# Swapping side chains on a minibinder for ribosome-recycling factor

The surface to be covered lies on ribosome-recycling factor from Helcococcus, where strands, loops and short stretches of helix meet. It presents two tyrosines, a tryptophan and an aspartate among mostly small or polar neighbours. The design facing it is a 69-residue minibinder that makes contact through two helices.

Target sequence: MVDKLIKNGKVHLEEHVNKYRESLNTIRAGRANPALVENIGFNYYGTETPIKNAATITVPEARLLVIQPWDASQLKEIEKAILASNIGITPSNDGKVLRLPFPELNESTRKNLVKDVKNKGEQSKIGIRNYRREMIDTVKKAEKDKEISEDERKALEDDVQKLIDEYIKKLDEVTKAKEKELLTI

Starting binder: LEEEFQELIRMRMHLAMLAREIRAAKREGAPESEIRFLERLYRNVARAFGRKLREFIRMAREHRRRHGQ

A model of the two together, with the target as the first chain:
């Protein structure tokens, strides 16, 4: 339980930051990003299928996303799914691929998205702080149960704080990178 | 006829990719629900490939018969 606390903590925190990073990747920054469409589902031969499992998604230019289905007969079904998805992009269908042009964001939209990113970042930090509390409670319980000494408890609490500080910094870096992306013209 | 042939090649590549994904998922101990989803998708694509292949062969035979090739 306490003997793998830091190792298990690293795994948990890395997953937490990765989930946060993935949530930001779906926020449209005026640039094409496969994350915006890859999990949109469509009916593929009777099975609800994410686009990523039935097509190649490429970004040949900063504001152009291209979807090439492995099975060209599915172009219209994928197109319908994209239109129903509310991403606000009308695909161009040439019979072979779908082209999704991403118009440049206006200033008001950029500011609103930056605000949303900041809010998501603060909520993600709350999750990390809650996990810190769980880790500290585990260490204190191990001392009360005499599984570790007071000196070992203090050392583990310091290690937990160092780990938490590392991942707060990583989360801040992810947030700042996304904010910069949204504010870059 | 060339466009239909290229589509068959792409579907065959998709089947090969799905087969590799299924093997990797089994090797890595992925959830059974994920493995079953991939296997179902593979079967559906394989069935569609078979239908398209038969249609392609029919079209190719009709084209040859019309042109005496």
């Amino acid at each position: 339980m306490v003997d793998k606390l830091i190792k298990n903590g690293k795994v948990h925190l890395e997953e937490h930051v990765n989930k946060y990073r993935e949530s930001l990747n779906t926020i449209r920054a005026g640039r094409a990003n496969p994350a915006l469409v890859e999990n949109i589902g469509f009916n593929y031969y009777g099975t609800e299928t994410p686009i990523k499992n039935a097509a190649t998604i490429t970004v040949p230019e900063a504001r152009l996303l291209v979807i090439q289905p492995w099975d060209a007969s599915q172009l219209k079904e994928i197109e319908k799914a994209i239109l129903a998805s509310n991403i606000g992009i009308t695909p161009s269908n040439d019979g072979k691929v779908l082209r999704l042009p991403f118009p440049e964001l206006n200033e008001s939209t950029r500011k609103n998205l930056v605000k949303d990113v900041k809010n998501k970042g603060e909520q993600s930090k709350i999750g990390i702080r809650n996990y810190r509390r769980e880790m500290i409670d585990t260490v204190k319980k191990a001392e009360k149960d005499k599984e570790i000494s007071e000196d070992e408890r203090k050392a583990l609490e310091d290690d937990v704080q160092k780990l938490i500080d590392e991942y707060i910094k990583k989360l801040d870096e992810v947030t700042k990178a996304k904010e910069k992306e949204l504010l870059t013209i | 006829l060339e466009e239909e042939f290229q589509e068959l090649i792409r579907m065959r590549m998709h089947l090969a990719m799905l087969a590799r994904e299924i093997r990797a998922a089994k090797r890595e101990g992925a959830p059974e629900s994920e493995i079953r989803f991939l296997e179902r998708l593979y079967r559906n694509v394989a069935r569609a490939f078979g239908r398209k292949l038969r249609e392609f062969i029919r079209m190719a035979r009709e084209h040859r018969r019309r042109h005496g090739q």

All structures and binding outcomes here come from computation, and none has been measured. At each step, a script makes one swap in the current lead, meaning the best design so far.

## Step 1: R64G

Q: Binder R64, in the second helix, has no lasting contact with the target. Is R64G positive, negative, or null for affinity?

A: Null, most likely. Glycine makes no lasting contact either, so the position probably contributes little to the interface. The starting design remains the current lead.

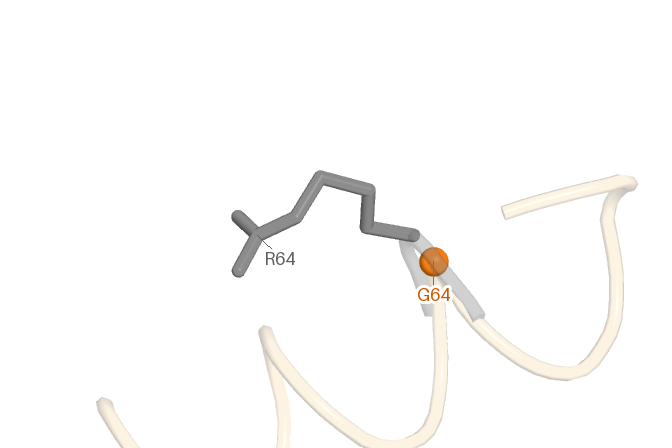
R64G is shown with the old side chain in gray and the new in orange, while target residues, blue in close-ups, are too distant to appear. Throughout, dashed lines are the polar contacts of just the one model drawn; the discussion ignores those that don't recur across predictions.

## Step 2: V45G

Q: Binder V45, in the second helix, rests against target Y44. Does V45G disrupt association with the target?

A: Yes, association is predicted to weaken, and the variant has no reliable placement on the target. Glycine probably leaves the tyrosine without its nonpolar partner. Valine stays.

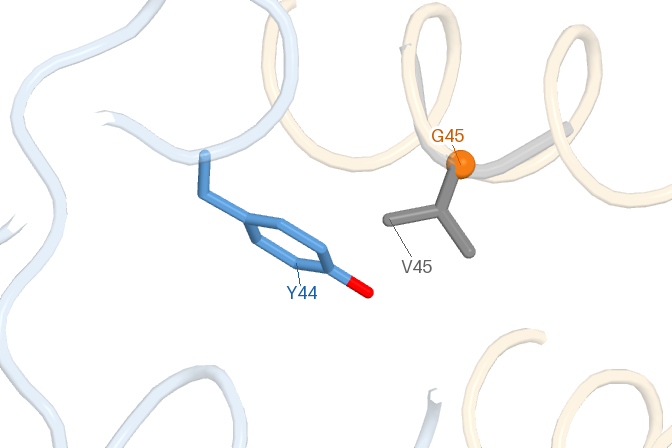
V45G is overlaid on the earlier design's pose, beside target Y44.

## Step 3: L41M

Q: Binder L41, in the second helix, touches target Y44 and T49. What does L41M mean for target engagement?

A: Probably weaker engagement, with no clear bound arrangement. Both residues are hydrophobic, which suggests that leucine's particular shape matters here. The swap is dropped.

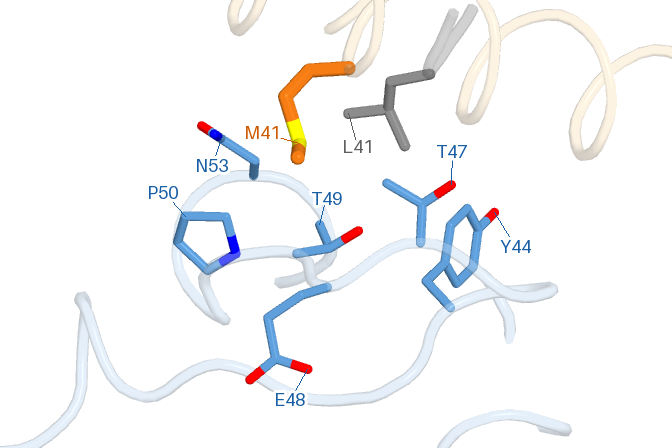
L41M appears with target Y44, T47, E48, T49, P50 and N53.

## Step 4: N44W

Q: Binder N44, in the second helix, hydrogen-bonds to target T47 and the backbone of target Y45. How would you rate N44W for affinity: positive, negative, or null?

A: Negative, most likely, and the binder's position becomes uncertain. Tryptophan may be too bulky to fit so close to the target's backbone. The current lead is unchanged.

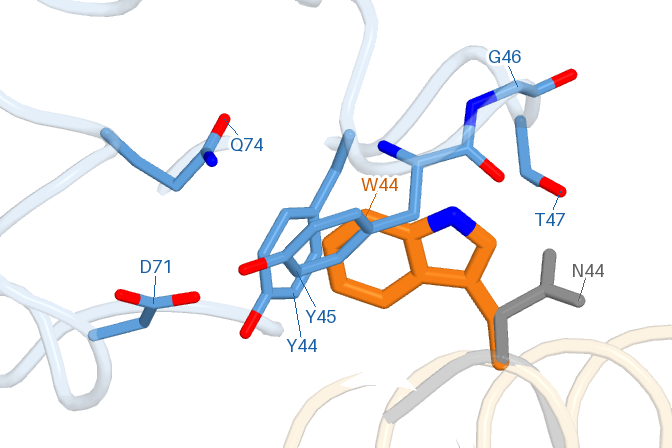
N44W is superimposed on the earlier pose, near target Y44, Y45 and T47.

## Step 5: H14W

Q: Binder H14, in the first helix, lies against target W70 and hydrogen-bonds to the backbone of target N53. Does H14W disrupt association?

A: No, predicted association is strongly promoted. W14 keeps the backbone hydrogen bond and contacts target Y44, A54, W70 and D71. Like histidine, tryptophan offers a ring NH, but its larger surface probably fills this space better.

Elsewhere, binder F37 gains contact with target N53, and binder N44 with target Y44. Binder E7 loses its hydrogen bond to target A72, but also its close approach to the like-charged target D71. H14W joins the current lead.

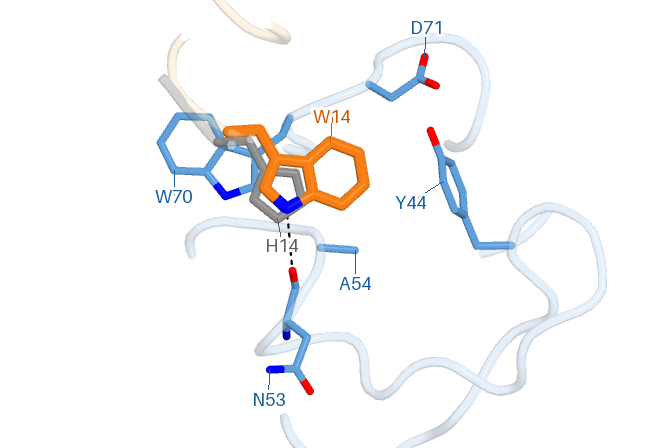
H14W is shown among target Y44, N53, A54, W70 and D71.

## Step 6: F37W

Q: Binder F37, in the second helix, covers target T47, T49, P50 and N53. What do you predict for engagement after F37W?

A: Probably much weaker engagement, and no convincing complex emerges. Phenylalanine seems to fit this patch already, leaving little room for a larger ring system. It is retained.

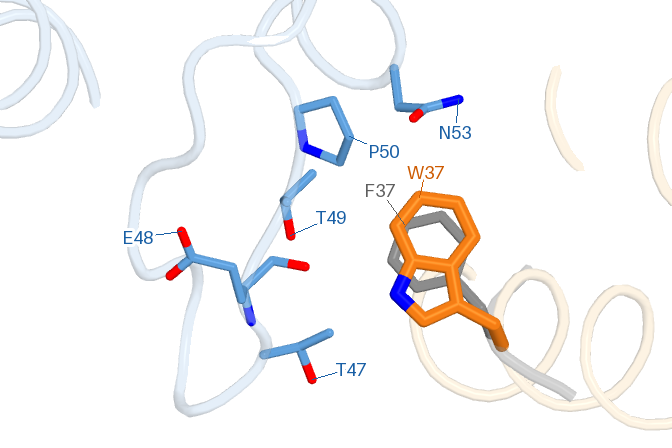
F37W is placed on the earlier pose, facing target T47, T49, P50 and N53.

## Step 7: R40Y

Q: Binder R40, in the second helix, only grazes target T47. Is R40Y positive, negative, or null for affinity?

A: Strongly negative, most likely, with no dependable binding geometry. Arginine's faint contact does not explain so large a loss. The swap is discarded.

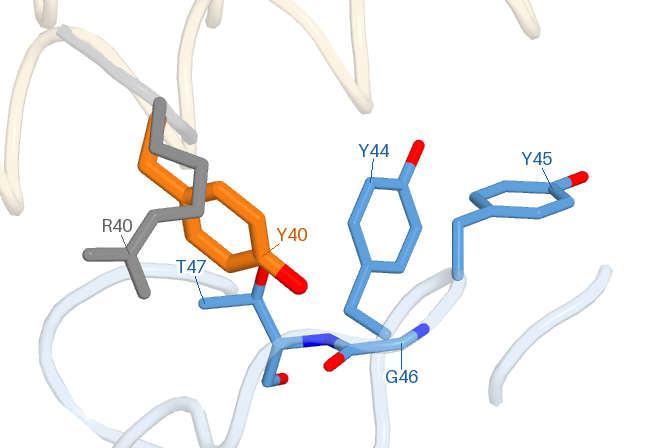
R40Y is overlaid on the earlier pose, near target Y44, Y45, G46 and T47.

## Step 8: V45E

Q: Binder V45 still leans on target Y44. Does V45E disrupt association?

A: Yes, severe disruption is predicted, and the variant cannot be placed with confidence. Burying a carboxylate against an aromatic ring is probably costly. Together with V45G, this suggests a need for a nonpolar side chain, and valine stays.

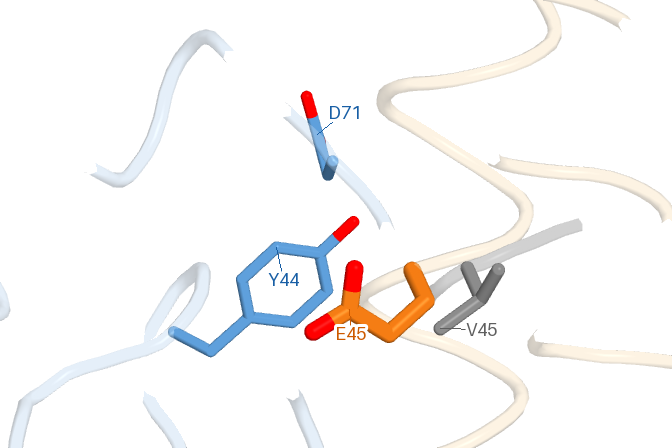
V45E is superimposed on the earlier pose, with target Y44 and D71.

## Step 9: M11R

Q: Binder M11, in the first helix, sits against target D71. What is the consequence of M11R for engagement?

A: Probably far weaker engagement, with the bound arrangement unresolved. Arginine could in principle pair with aspartate, but target D71 already has a partner in binder K52, and another long, positive side chain may crowd the pair. Methionine is kept.

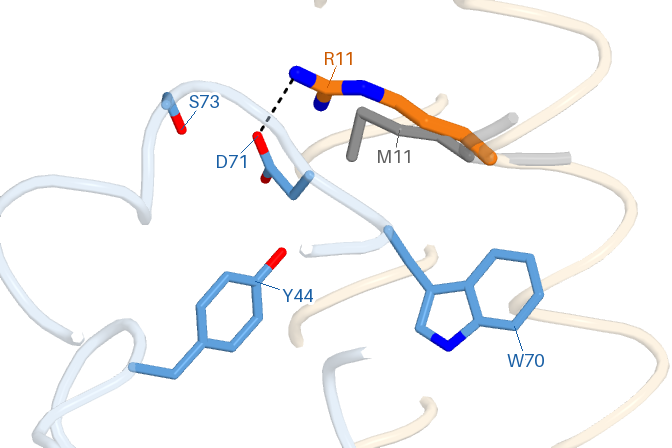
M11R appears beside target Y44, W70, D71 and S73.

## Step 10: E7N

Q: Binder E7, in the first helix, now just brushes target A72. Would you rate E7N as positive, negative, or null for affinity?

A: Positive, most likely. N7 hydrogen-bonds to target D71 and to the backbone of target A72, and also rests against that alanine. A neutral amide can donate a hydrogen bond where glutamate would face a like charge, which plausibly explains the gain. The current lead now carries H14W+E7N.

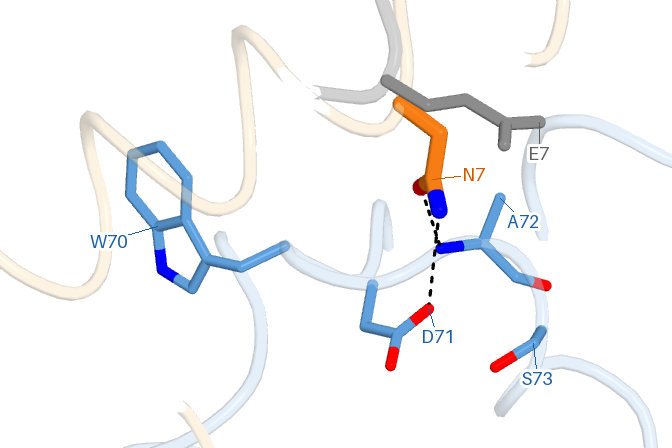
E7N is shown with target W70, D71, A72 and S73.

## Step 11: M13Q

Q: Binder M13, in the first helix, touches target W70. Does M13Q disrupt association?

A: No, predicted association is essentially unaffected. Q13 still meets target W70, although binder N44 loses its packing against target Y45. Glutamine's similar length may be enough to supply the same contact. The current lead keeps methionine.

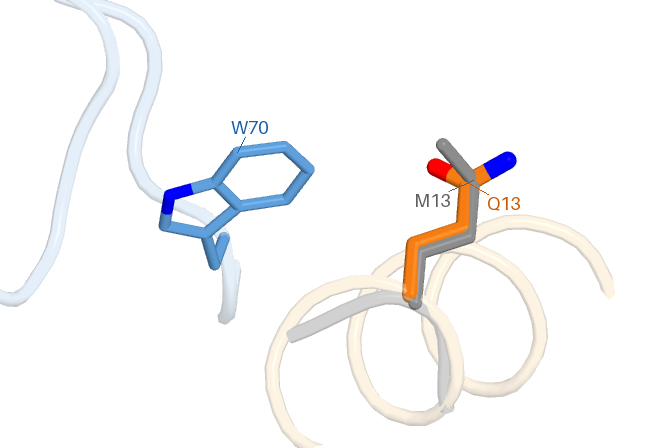
M13Q is drawn next to target W70.

## Step 12: R10I

Q: Binder R10, in the first helix, lies along target Q68 and W70 and hydrogen-bonds to the backbone of target P69. What happens to engagement with R10I?

A: It probably becomes much weaker, and no trustworthy placement is found. Isoleucine is shorter and its side chain cannot hydrogen-bond, so both reach and a polar anchor are likely lost. Arginine remains.

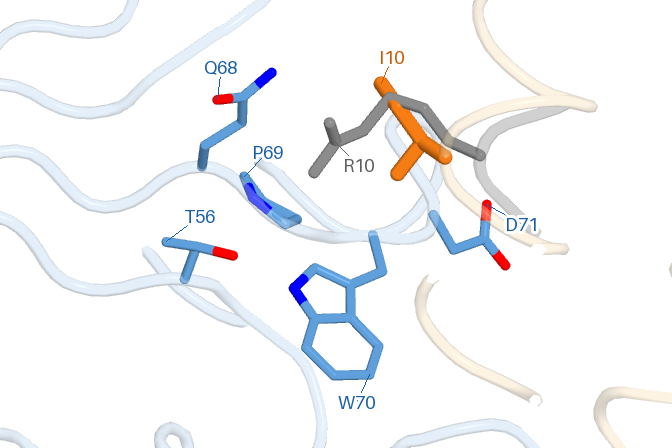
R10I appears with target T56, Q68, P69, W70 and D71.

## Step 13: R51Q

Q: Binder R51, in the second helix, makes glancing contact with target Y45. Is R51Q positive, negative, or null for affinity?

A: Null, most likely. Q51 has no persistent target contact, and binder N44 no longer packs against target Y45. Neither lost contact appears to matter much. The swap is not carried forward.

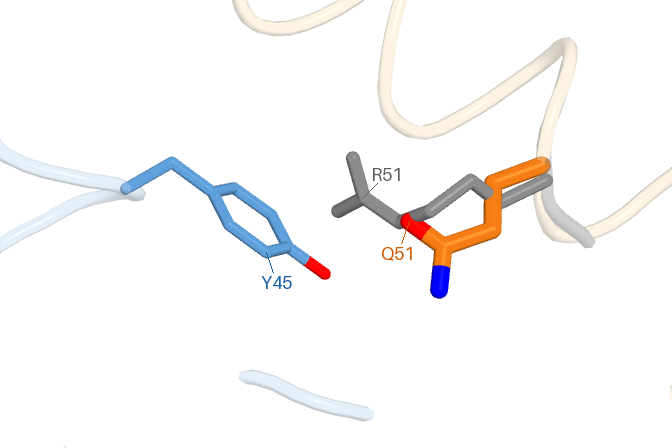
R51Q is shown near target Y45.

## Step 14: N44A

Q: Binder N44 now rests against target Y44 and Y45, with hydrogen bonds to the target's T47 and Y45 backbone. Does N44A disrupt association?

A: No, association is predicted to improve. A44 retains only the contact with target Y44, so the contacts alone do not explain the gain. Alanine favors a helix and avoids the cost of burying an amide, and its small size may suit a spot where tryptophan fares poorly. The current lead becomes H14W+E7N+N44A.

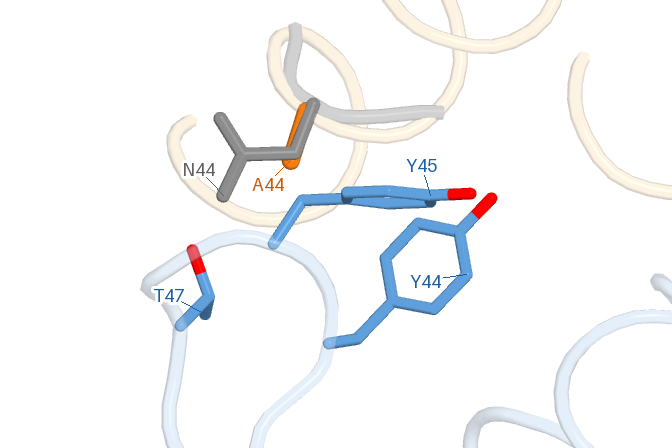
N44A is drawn with target Y44, Y45 and T47.

## Step 15: L41I

Q: In the current lead, binder L41 contacts target T49. What do you expect L41I to do to engagement?

A: Probably weaken it greatly. I41 touches target T49 and N53, and binder A48 gains contact with target Y44, but binder F37 loses its packing against target T47, T49 and N53. Branching nearer the backbone may dislodge the neighbouring phenylalanine. As with L41M, shape seems to matter, and leucine stays.

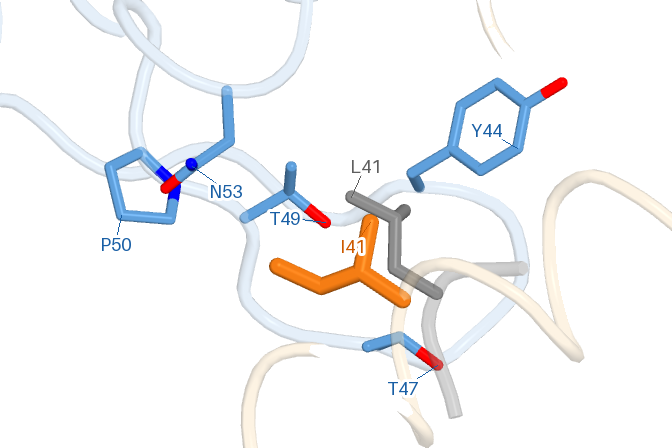
L41I appears among target Y44, T47, T49, P50 and N53.

## Step 16: K52Y

Q: Binder K52, in the second helix, forms a salt bridge with target D71 and a hydrogen bond with target S73. How does K52Y rate for affinity: positive, negative, or null?

A: Strongly negative, most likely, with no well-defined complex. Tyrosine cannot form the salt bridge, and its rigid ring may fit poorly in place of a flexible chain. Lysine is retained.

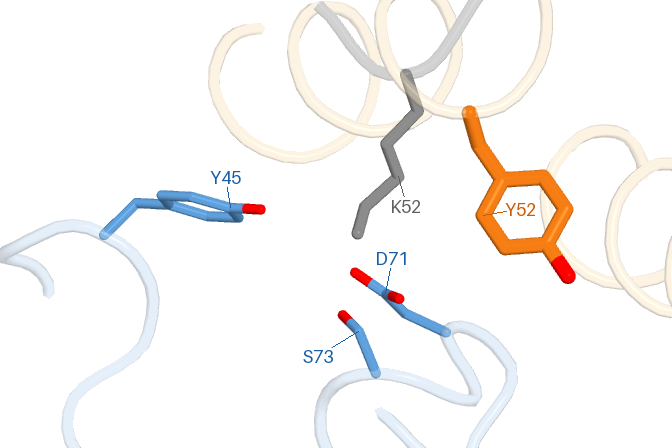
K52Y is shown beside target Y45, D71 and S73.

## Step 17: R51N

Q: Binder R51 still only skims target Y45. Does R51N disrupt association?

A: No, association is expected to stay about the same. N51 makes no stable target contact, which, together with R51Q, suggests a peripheral position. The current lead is unchanged.

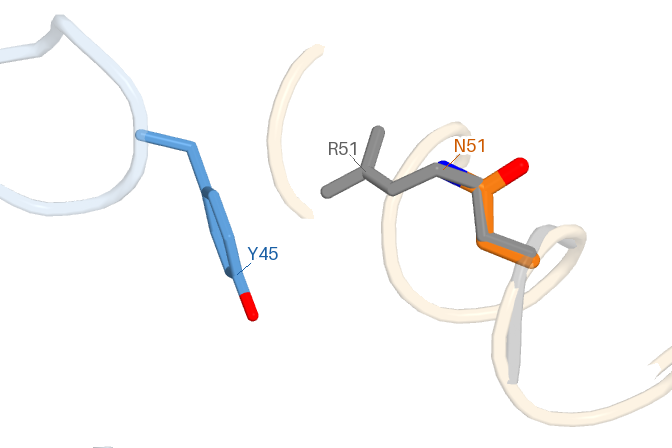
R51N is drawn near target Y45.

## The resulting design

The best design overall carries E7N+H14W+N44A. It is predicted to bind far better than the starting binder, and its interface is modelled with confidence.

Final sequence: LEEEFQNLIRMRMWLAMLAREIRAAKREGAPESEIRFLERLYRAVARAFGRKLREFIRMAREHRRRHGQ

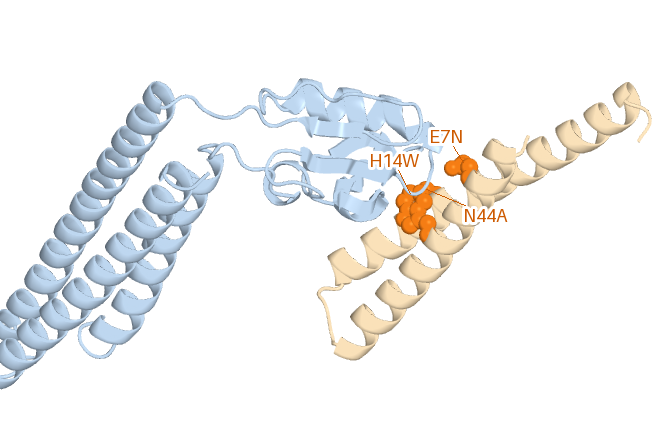
The whole final complex shows the target in pale blue and the binder in pale orange, with the side chains changed by E7N+H14W+N44A as orange spheres.

## What this target wants from a binder

The predictions favor an interface built around target Y44, W70 and D71. The largest gain comes from tryptophan at binder position 14, which touches all of them while hydrogen-bonding to the backbone of target N53. Binder R10, M13 and M17 also flank target W70. Position 10 appears to need a long hydrogen-bond donor, whereas position 13 tolerates glutamine.

Around target D71, the favored binder residues are a neutral amide at 7, an uncharged methionine at 11 and a positive lysine at 52. Along the second helix, the predictions favor closely fitted nonpolar side chains: binder F37 and L41 over target T49 and its surroundings, and the smaller binder A44 and V45 against target Y44. Binder A48 meets target Y45, but like binder M17 it is untested.

The predictions argue against extra bulk at binder positions 37 and 44, reshaping the leucine at 41, glycine or a negative charge at 45, arginine at 11, and giving up the polar contacts at 10 or 52. The swaps at binder positions 51 and 64 make little difference, yet tyrosine at 40 is strongly disfavored, so a faint contact does not guarantee that a position is free to change.